Q: The site includes the methionine at the very start of the target's chain. What protein is this, and what is the binder?

A: The target is the glucose-specific EIICB component of a PTS system from Actinomycetes, possibly just one domain of it. The binder is an antibody Fv. Structures and changes in binding all come from computation, and none is measured.

Q: These are the sequences, each chain numbered sequentially.

Target: MSKADEIVAGLGGATNITDLEACITRLRTEVDDPSLVDDAALRAAGAHGVVRSGTVVQVVVGPEADNLCDDIRDLL

Starting design: VH: EVQLQQSGAELVRAGSSVKMSCKASGYTFTKYPMNWVKQRPGQGLEWIGYIVPGSGSTKYNEKFKGKTTLTVDKSSSTAYMQLRSLTSEDSAVYFCARWPPHKIFASFGYWGQGTTLTVSS VL: DISMTQGTSSLSARLGDRVTISCRASQDIKKRLNWYQQKPDGTVSLLIYYASNLESGVPSRFSGSGSGTDYSLTISTLEQEDIATYFCQQDKSKPFTFGGGTKLEIK

Modelled complex:
């Protein structure tokens, strides 16, 4: 599984991601069901941090954020 | 080995309620949503909803809101579905189902054997 | 809701035949399409996910294809154990929806 695949799984699956954009070193996402988000799985996928506020989930991934965003968008 | 063992067939009267079970084994119960699917005789499949066992959070197909209640007992790794105000339209086979290990897509990788519900008029 | 249409409800074929089962979505589902087999005893199993990915343990005679709104399941060489009803299902958006099924029989 790719890093993009693991991040999607940690966000609760592709159907759970309702919005996605890259911001420098972060993936800024919005999710349908926050209870499906698995912070430990995101960290195991290589996230340096996970910042959550309601349905907004920001995944700190580092300098590859734009490339990961493109890869994830291909699954959505 | 992942197994989903469902409770036995039910014969109930219209207007009553029924509660059926799906006992999970072979994986960490709290890691995956438990989905429920309805199949009426000779017809296709309808997704009812899921419950996230760790939190108790639920999502329902709008068609089944008001008809169904999903719950879990984490200590016995068992998911439950209650159907209320039964009519002949509720006569069907009901499956519990779980996502595959990768969790990327909402495909149903594991299925219970189904519980047949017959509602007598 | 995204509706799923399987245009053929029943299909007869001979052992060894190549069989194709079709499924159409009411809108673009971007390959978010899964296939299931339901055996005569009622047992359901996943065959294909993401339009063309073969689920682990599924025989290689099964394949999936398609994009946009049009998808198909192919059995390259029909075997006796393939007698079943086949369902497509989309996971692009909730509610997850299924096609009406295609019952496959041996003639």
């Amino acid at each position: 599984m790719s890093k993009a695949d693991e991040i999607v799984a940690g966000l609760g699956g592709a159907t759970n991601i309702t919005d996605l954009e890259a911001c420098i070193t972060r993936l800024r996402t919005e999710v349908d069901d926050p209870s499906l988000v698995d912070d430990a799985a995101l960290r195991a996928a290589g996230a340096h941090g996970v910042v959550r506020s309601g349905t907004v989930v920001q995944v700190v991934v580092g300098p590859e954020a734009d490339n990961l965003c493109d890869d994830i968008r291909d699954l959505l | 080995e992942v197994q989903l063992q469902q409770s036995g067939a039910e014969l109930v009267r219209a207007g009553s309620s029924v509660k059926m079970s799906c006992k999970a084994s072979g994986y960490t119960f709290t890691k995956y949503p438990m989905n429920w699917v309805k199949q009426r005789p000779g017809q296709g499949l309808e997704w009812i909803g899921y419950i996230v066992p760790g939190s108790g959070s639920t999502k329902y197909n709008e068609k089944f809101k008001g008809k169904t209640t999903l719950t879990v007992d984490k200590s016995s790794s068992t998911a439950y579905m209650q159907l209320r105000s039964l009519t002949s339209e509720d006569s069907a086979v009901y499956f519990c189902a779980r996502w595959p290990p990768h969790k990327i897509f909402a495909s149903f990788g594991y299925w219970g054997q189904g519980t047949t519900l017959t509602v007598s008029s | 809701d995204i509706s799923m249409t399987q245009g053929t409800s029943s299909l007869s074929a001979r052992l060894g035949d190549r069989v194709t089962i079709s499924c159409r979505a009411s809108q673009d589902i971007k390959k978010r399409l899964n296939w299931y087999q339901q055996k005569p005893d009622g047992t359901v199993s996943l065959l294909i996910y993401y339009a063309s990915n073969l689920e682990s343990g599924v025989p290689s005679r099964f394949s999936g294809s398609g994009s946009g709104t049009d998808y198909s399941l192919t059995i390259s060489t029909l075997e006796q154990e393939d007698i079943a009803t086949y369902f497509c299902q989309q996971d692009k958006s909730k509610p997850f929806t299924f096609g009406g099924g295609t019952k496959l029989e041996i003639k």

Heavy-chain S55 grazes target S35, while heavy-chain I104 packs against target M1, D5 and V8 and makes a backbone hydrogen bond with A14. Do S55G and I104V damage the interface?

A: Yes, predicted binding suffers badly, and no reliable pose emerges. Valine may be too short to fill that patch, though the glycine could also contribute.

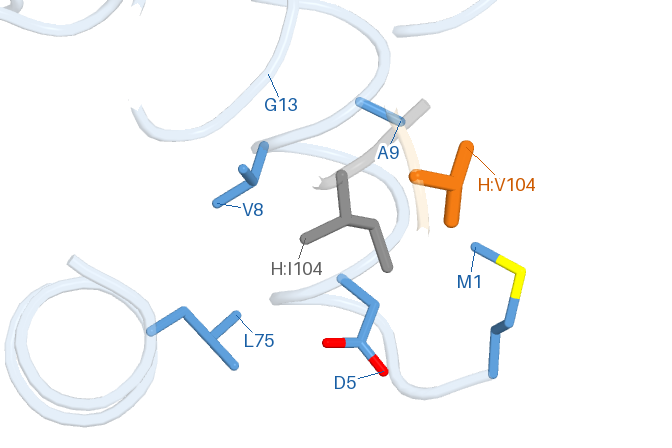
Heavy-chain I104V near target M1, D5 and V8, with the old side chain gray, the new one orange and target residues blue. Here and below, any dashes link polar atoms that lie close in one sampled model; only those that persist from model to model count as bonds in the text.

Q: Heavy-chain F105 rests on target A14 and L75. Does F105L, together with heavy-chain S55G, bring stronger binding than the running best?

A: No, predicted binding weakens sharply, with no dependable placement. Leucine may not replace the ring's broad surface, but S55G appears in both rounds and could explain both.

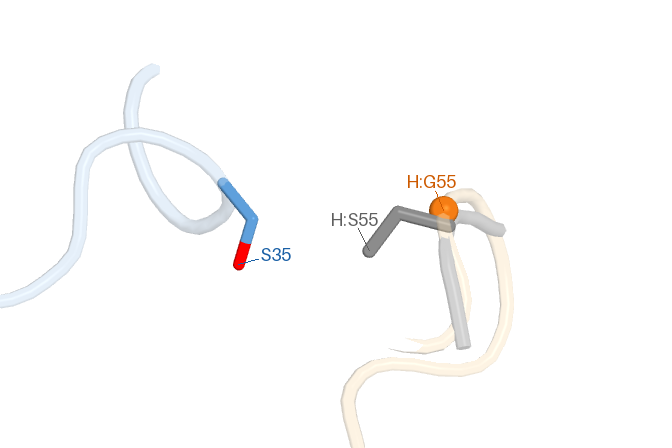
Heavy-chain S55G near target S35, overlaid on the earlier pose.

Q: Heavy-chain Y50 has no steady contact, and light-chain Y50 hydrogen-bonds to the backbone of target D74. Do heavy-chain Y50R and light-chain Y50F leave binding intact?

A: Yes, and they are predicted to improve it, so both enter the running best. R50 forms a salt bridge with target D33, and F50 packs against target L75. Positive charge plausibly suits that acidic loop, and a nonpolar ring suits the leucine, but their effects can't be separated.

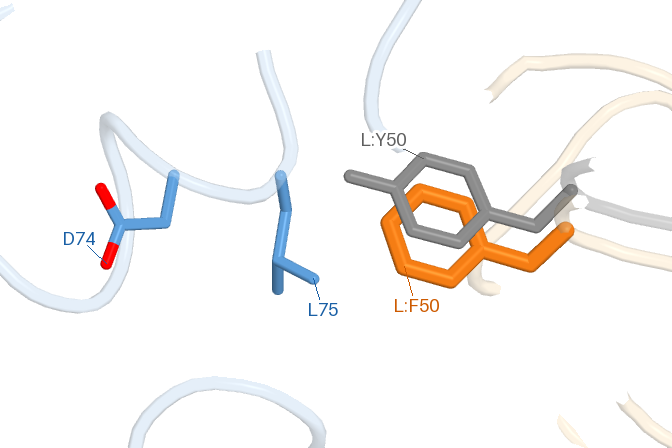
Light-chain Y50F beside target D74 and L75.

Q: Heavy-chain P33 lies against target L36, and heavy-chain S57 now hydrogen-bonds to target D33. Do P33G and S57N harm the interface?

A: Yes, modelled binding drops steeply. N57 keeps the bond and also packs on D33, but G33 has no steady contact, and heavy-chain H102 loses target M1. Removing proline probably costs both packing and rigidity.

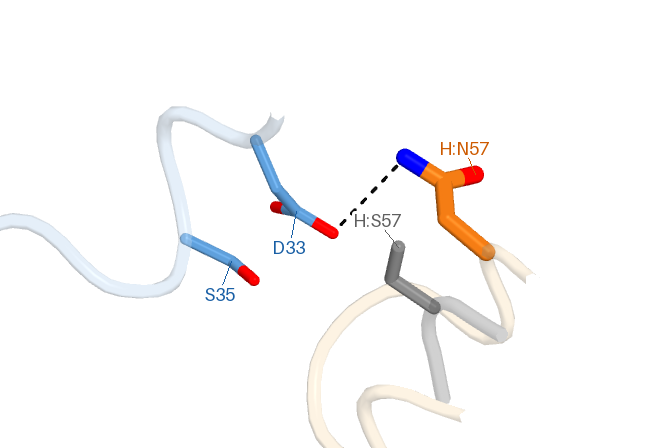
Heavy-chain S57N beside target D33 and S35.

Q: With heavy-chain R50 bridging to target D33 and heavy-chain F105 on target A14 and L75, do R50K and F105L strengthen binding?

A: No, predicted binding is far weaker, and the pose is uncertain. Lysine keeps the charge but offers fewer hydrogen bonds than arginine. F105L has now fared poorly with two different partners, suggesting that the ring matters.

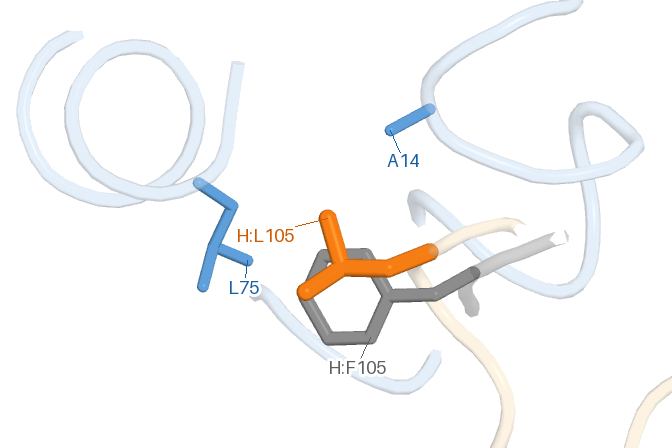
Heavy-chain F105L beside target A14 and L75.

Q: Light-chain K30 packs on target L76 and hydrogen-bonds to its backbone, while light-chain R32 bonds to the backbone of target L75. Does binding survive K30L and R32W?

A: No, it is predicted to be severely impaired, with no convincing pose. The target's chain ends here, and its exposed backbone oxygens probably prefer flexible, positive donors to hydrophobic bulk.

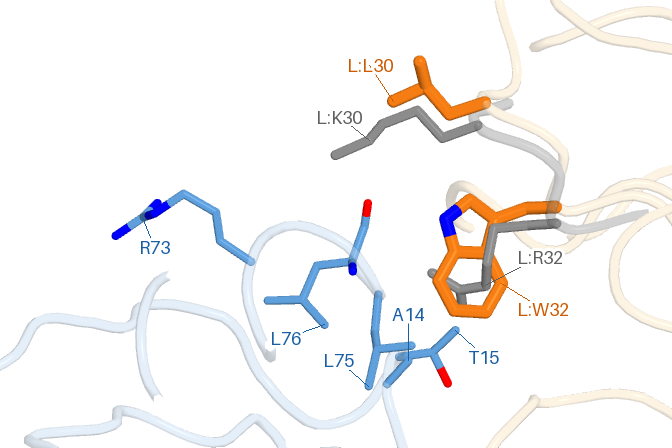
Light-chain R32W and K30L near target R73, L75 and L76.

Q: Heavy-chain K31 brushes target D38, and heavy-chain V52 sits against target L36. Do K31L and V52R hurt the interface?

A: Yes, computed binding suffers greatly, and the antibody finds no settled position. Arginine may be too long and polar beside L36, and K31L removes a positive charge near an aspartate.

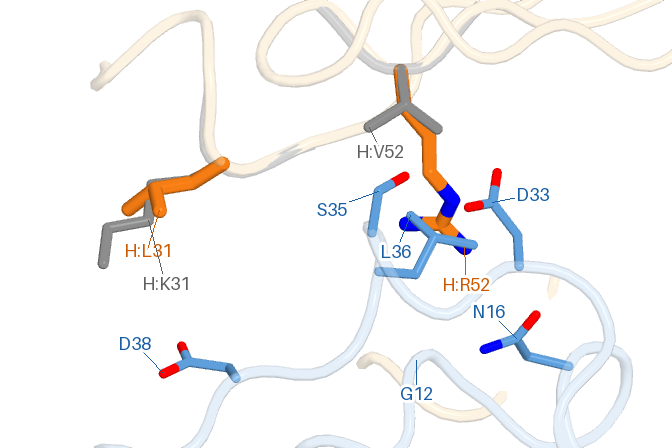
Heavy-chain V52R and K31L near target L36 and D38, overlaid on the earlier pose.

Q: Heavy-chain S55 hydrogen-bonds to target S35, and heavy-chain S57 to target D33. Do S55N and S57N outdo the running best?

A: No, predicted binding weakens. Both asparagines bond to S35, so position 57 gives up D33, perhaps a more valuable partner. However, N57 keeps that bond in the round with P33G, so the switch depends on context.

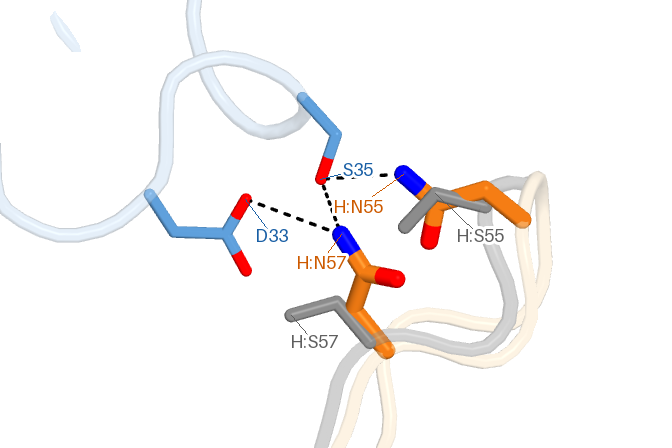
Heavy-chain S57N and S55N beside target D33 and S35.

Q: Heavy-chain I104 covers target M1, D5 and V8, and light-chain F50 packs on target L75. Do heavy-chain I104L and light-chain F50H preserve binding?

A: Yes, and predicted binding improves, so both are carried forward. L104 keeps the old contacts, including the backbone bond to A14, and adds target A9, while H50 only skims L75. Leucine's branching may fit this helix better, though neither edit is tested alone.

The heavy-chain contacts also rearrange. R50 switches from target D33 to D32, S55 moves its bond from S35 to D33, V52 gains packing on D33, and S57 lets go of it.

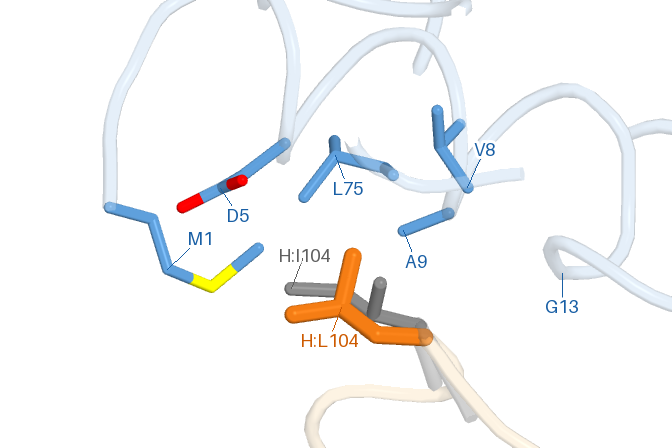
Heavy-chain I104L beside target M1, D5, V8 and A9.

Q: Heavy-chain L104 fills that patch, and light-chain K30 now bonds to the backbone of target R73. Do L104G and K30R damage the interface?

A: Yes, predicted binding falls heavily, leaving no trustworthy pose. Arginine retains the charge, so the likelier cause is glycine, which removes the entire packing side chain.

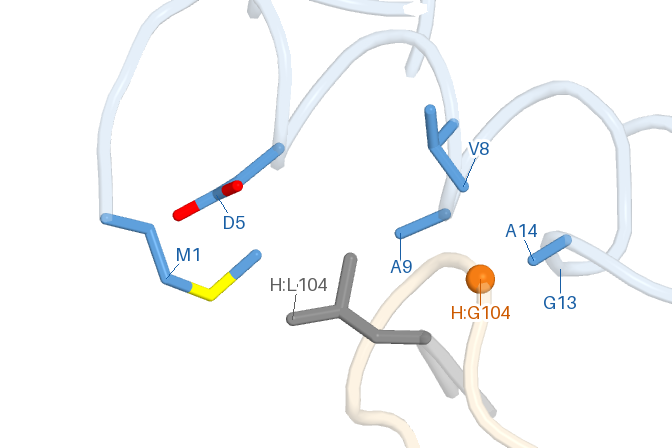
Heavy-chain L104G near target M1, D5, V8 and A9, overlaid on the earlier pose.

Q: Heavy-chain V52 touches target D33 and L36, and heavy-chain W99 lies on target G12. Do V52I and W99T tighten binding?

A: No, it is expected to weaken. I52 keeps both contacts, but T99 makes no lasting one, and light-chain R32 loses its bond to target L75. Glycine leaves the backbone exposed, which a broad ring probably covers better than threonine can.

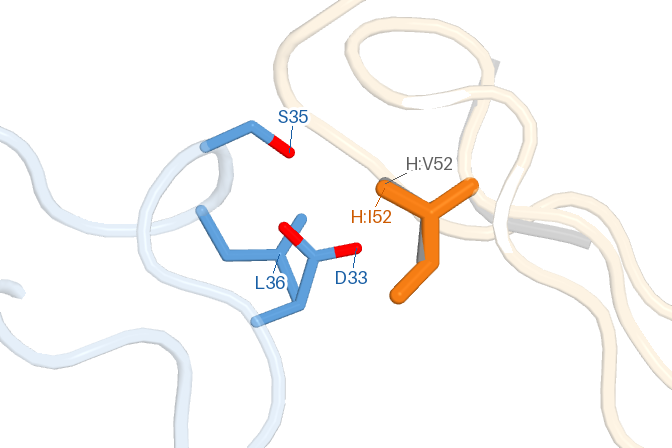
Heavy-chain V52I beside target D33, S35 and L36.

Q: Heavy-chain G54 grazes target S35, and light-chain K30 bonds to the backbone of target R73. Do G54H and K30L leave binding intact?

A: No, predicted binding is much poorer. H54 still only grazes S35, L30 just brushes target L76, and light-chain R32 loses its bond too. On the heavy chain, R50 and S57 regain target D33, S55 returns to S35, and V52 leaves D33. Losing both light-chain backbone bonds may be the main cost.

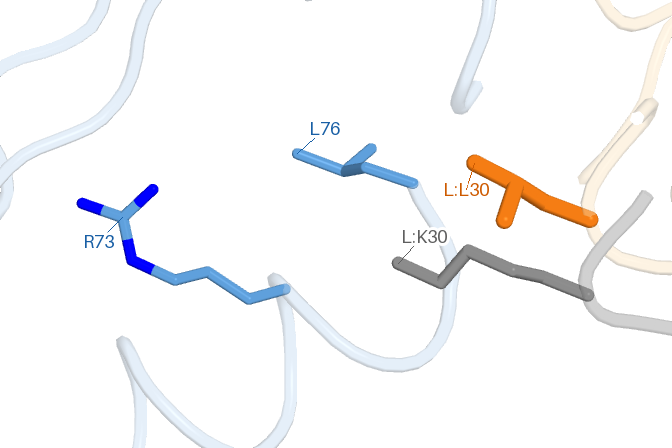
Light-chain K30L beside target R73 and L76.

Q: Heavy-chain L104 packs on the target's first helix, and light-chain R32 bonds to the backbone of target L75. Do L104N and R32L disrupt the interface?

A: Yes, modelled binding suffers severely, without a credible pose. Either mismatch could be responsible: a polar amide faces a largely nonpolar patch, and leucine's side chain cannot donate a hydrogen bond.

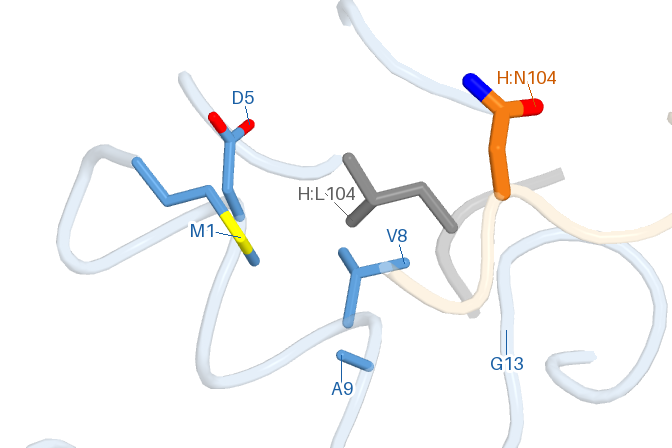
Heavy-chain L104N near target M1, D5, V8 and A9, overlaid on the earlier pose.

Q: Heavy-chain F105 rests on target A14 and L75, and heavy-chain A106 lightly touches target T15. Do F105S and A106G improve on the running best?

A: No, predicted binding is far weaker. The antibody takes a different pose, where both new residues merely graze target R73. Losing the ring probably removes an anchor, and glycine may loosen the loop.

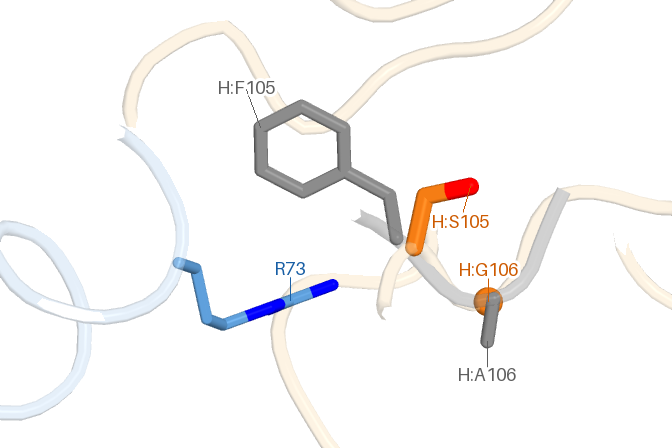
Heavy-chain F105S and A106G near target R73, with the old binder overlaid on the new pose.

Q: Heavy-chain P33 packs on target L36, and heavy-chain S55 bonds to target D33. Does binding hold with P33W and S55T?

A: No, it is predicted to fall sharply, and no clear pose remains. Threonine keeps the hydroxyl, so crowding by tryptophan seems the likelier cause.

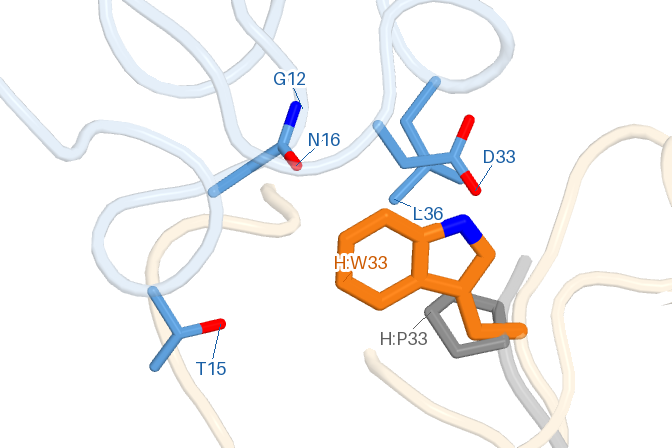
Heavy-chain P33W near target D33 and L36, overlaid on the earlier pose.

Q: Which design is best overall?

A: The one carrying heavy-chain Y50R and I104L with light-chain Y50H, reached through phenylalanine. Its predicted binding is far better than the start's, and its interface is modelled with confidence.

Final design: VH: EVQLQQSGAELVRAGSSVKMSCKASGYTFTKYPMNWVKQRPGQGLEWIGRIVPGSGSTKYNEKFKGKTTLTVDKSSSTAYMQLRSLTSEDSAVYFCARWPPHKLFASFGYWGQGTTLTVSS VL: DISMTQGTSSLSARLGDRVTISCRASQDIKKRLNWYQQKPDGTVSLLIYHASNLESGVPSRFSGSGSGTDYSLTISTLEQEDIATYFCQQDKSKPFTFGGGTKLEIK

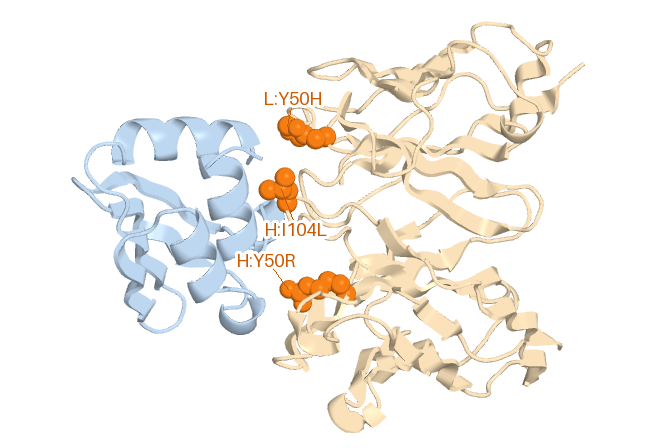
The whole final complex, with the target pale blue, the binder pale orange and side chains that differ from the start as orange spheres.

Q: What does this target want from a binder?

A: Since the edits come in pairs, each position's role is an inference. The predictions favor a hydrophobic core: heavy-chain leucine at 104 against target M1, D5, V8 and A9, with a backbone bond to A14, and phenylalanine at 105 on A14 and L75. Heavy-chain W99 covers target G12, light-chain F96 covers T15, and compact heavy-chain P33 and V52 meet L36.

Around that core, they favor positive charges and hydrogen-bond donors. Heavy-chain R50 and K59 pair with target D32, a small serine at heavy-chain 55 bonds to D33, and light-chain K30 and R32 hold the backbone of R73 and L75.

They disfavor small or polar residues at heavy-chain 99, 104 and 105, glycine or tryptophan at heavy-chain 33, arginine at heavy-chain 52, and hydrophobic replacements at light-chain 30 and 32.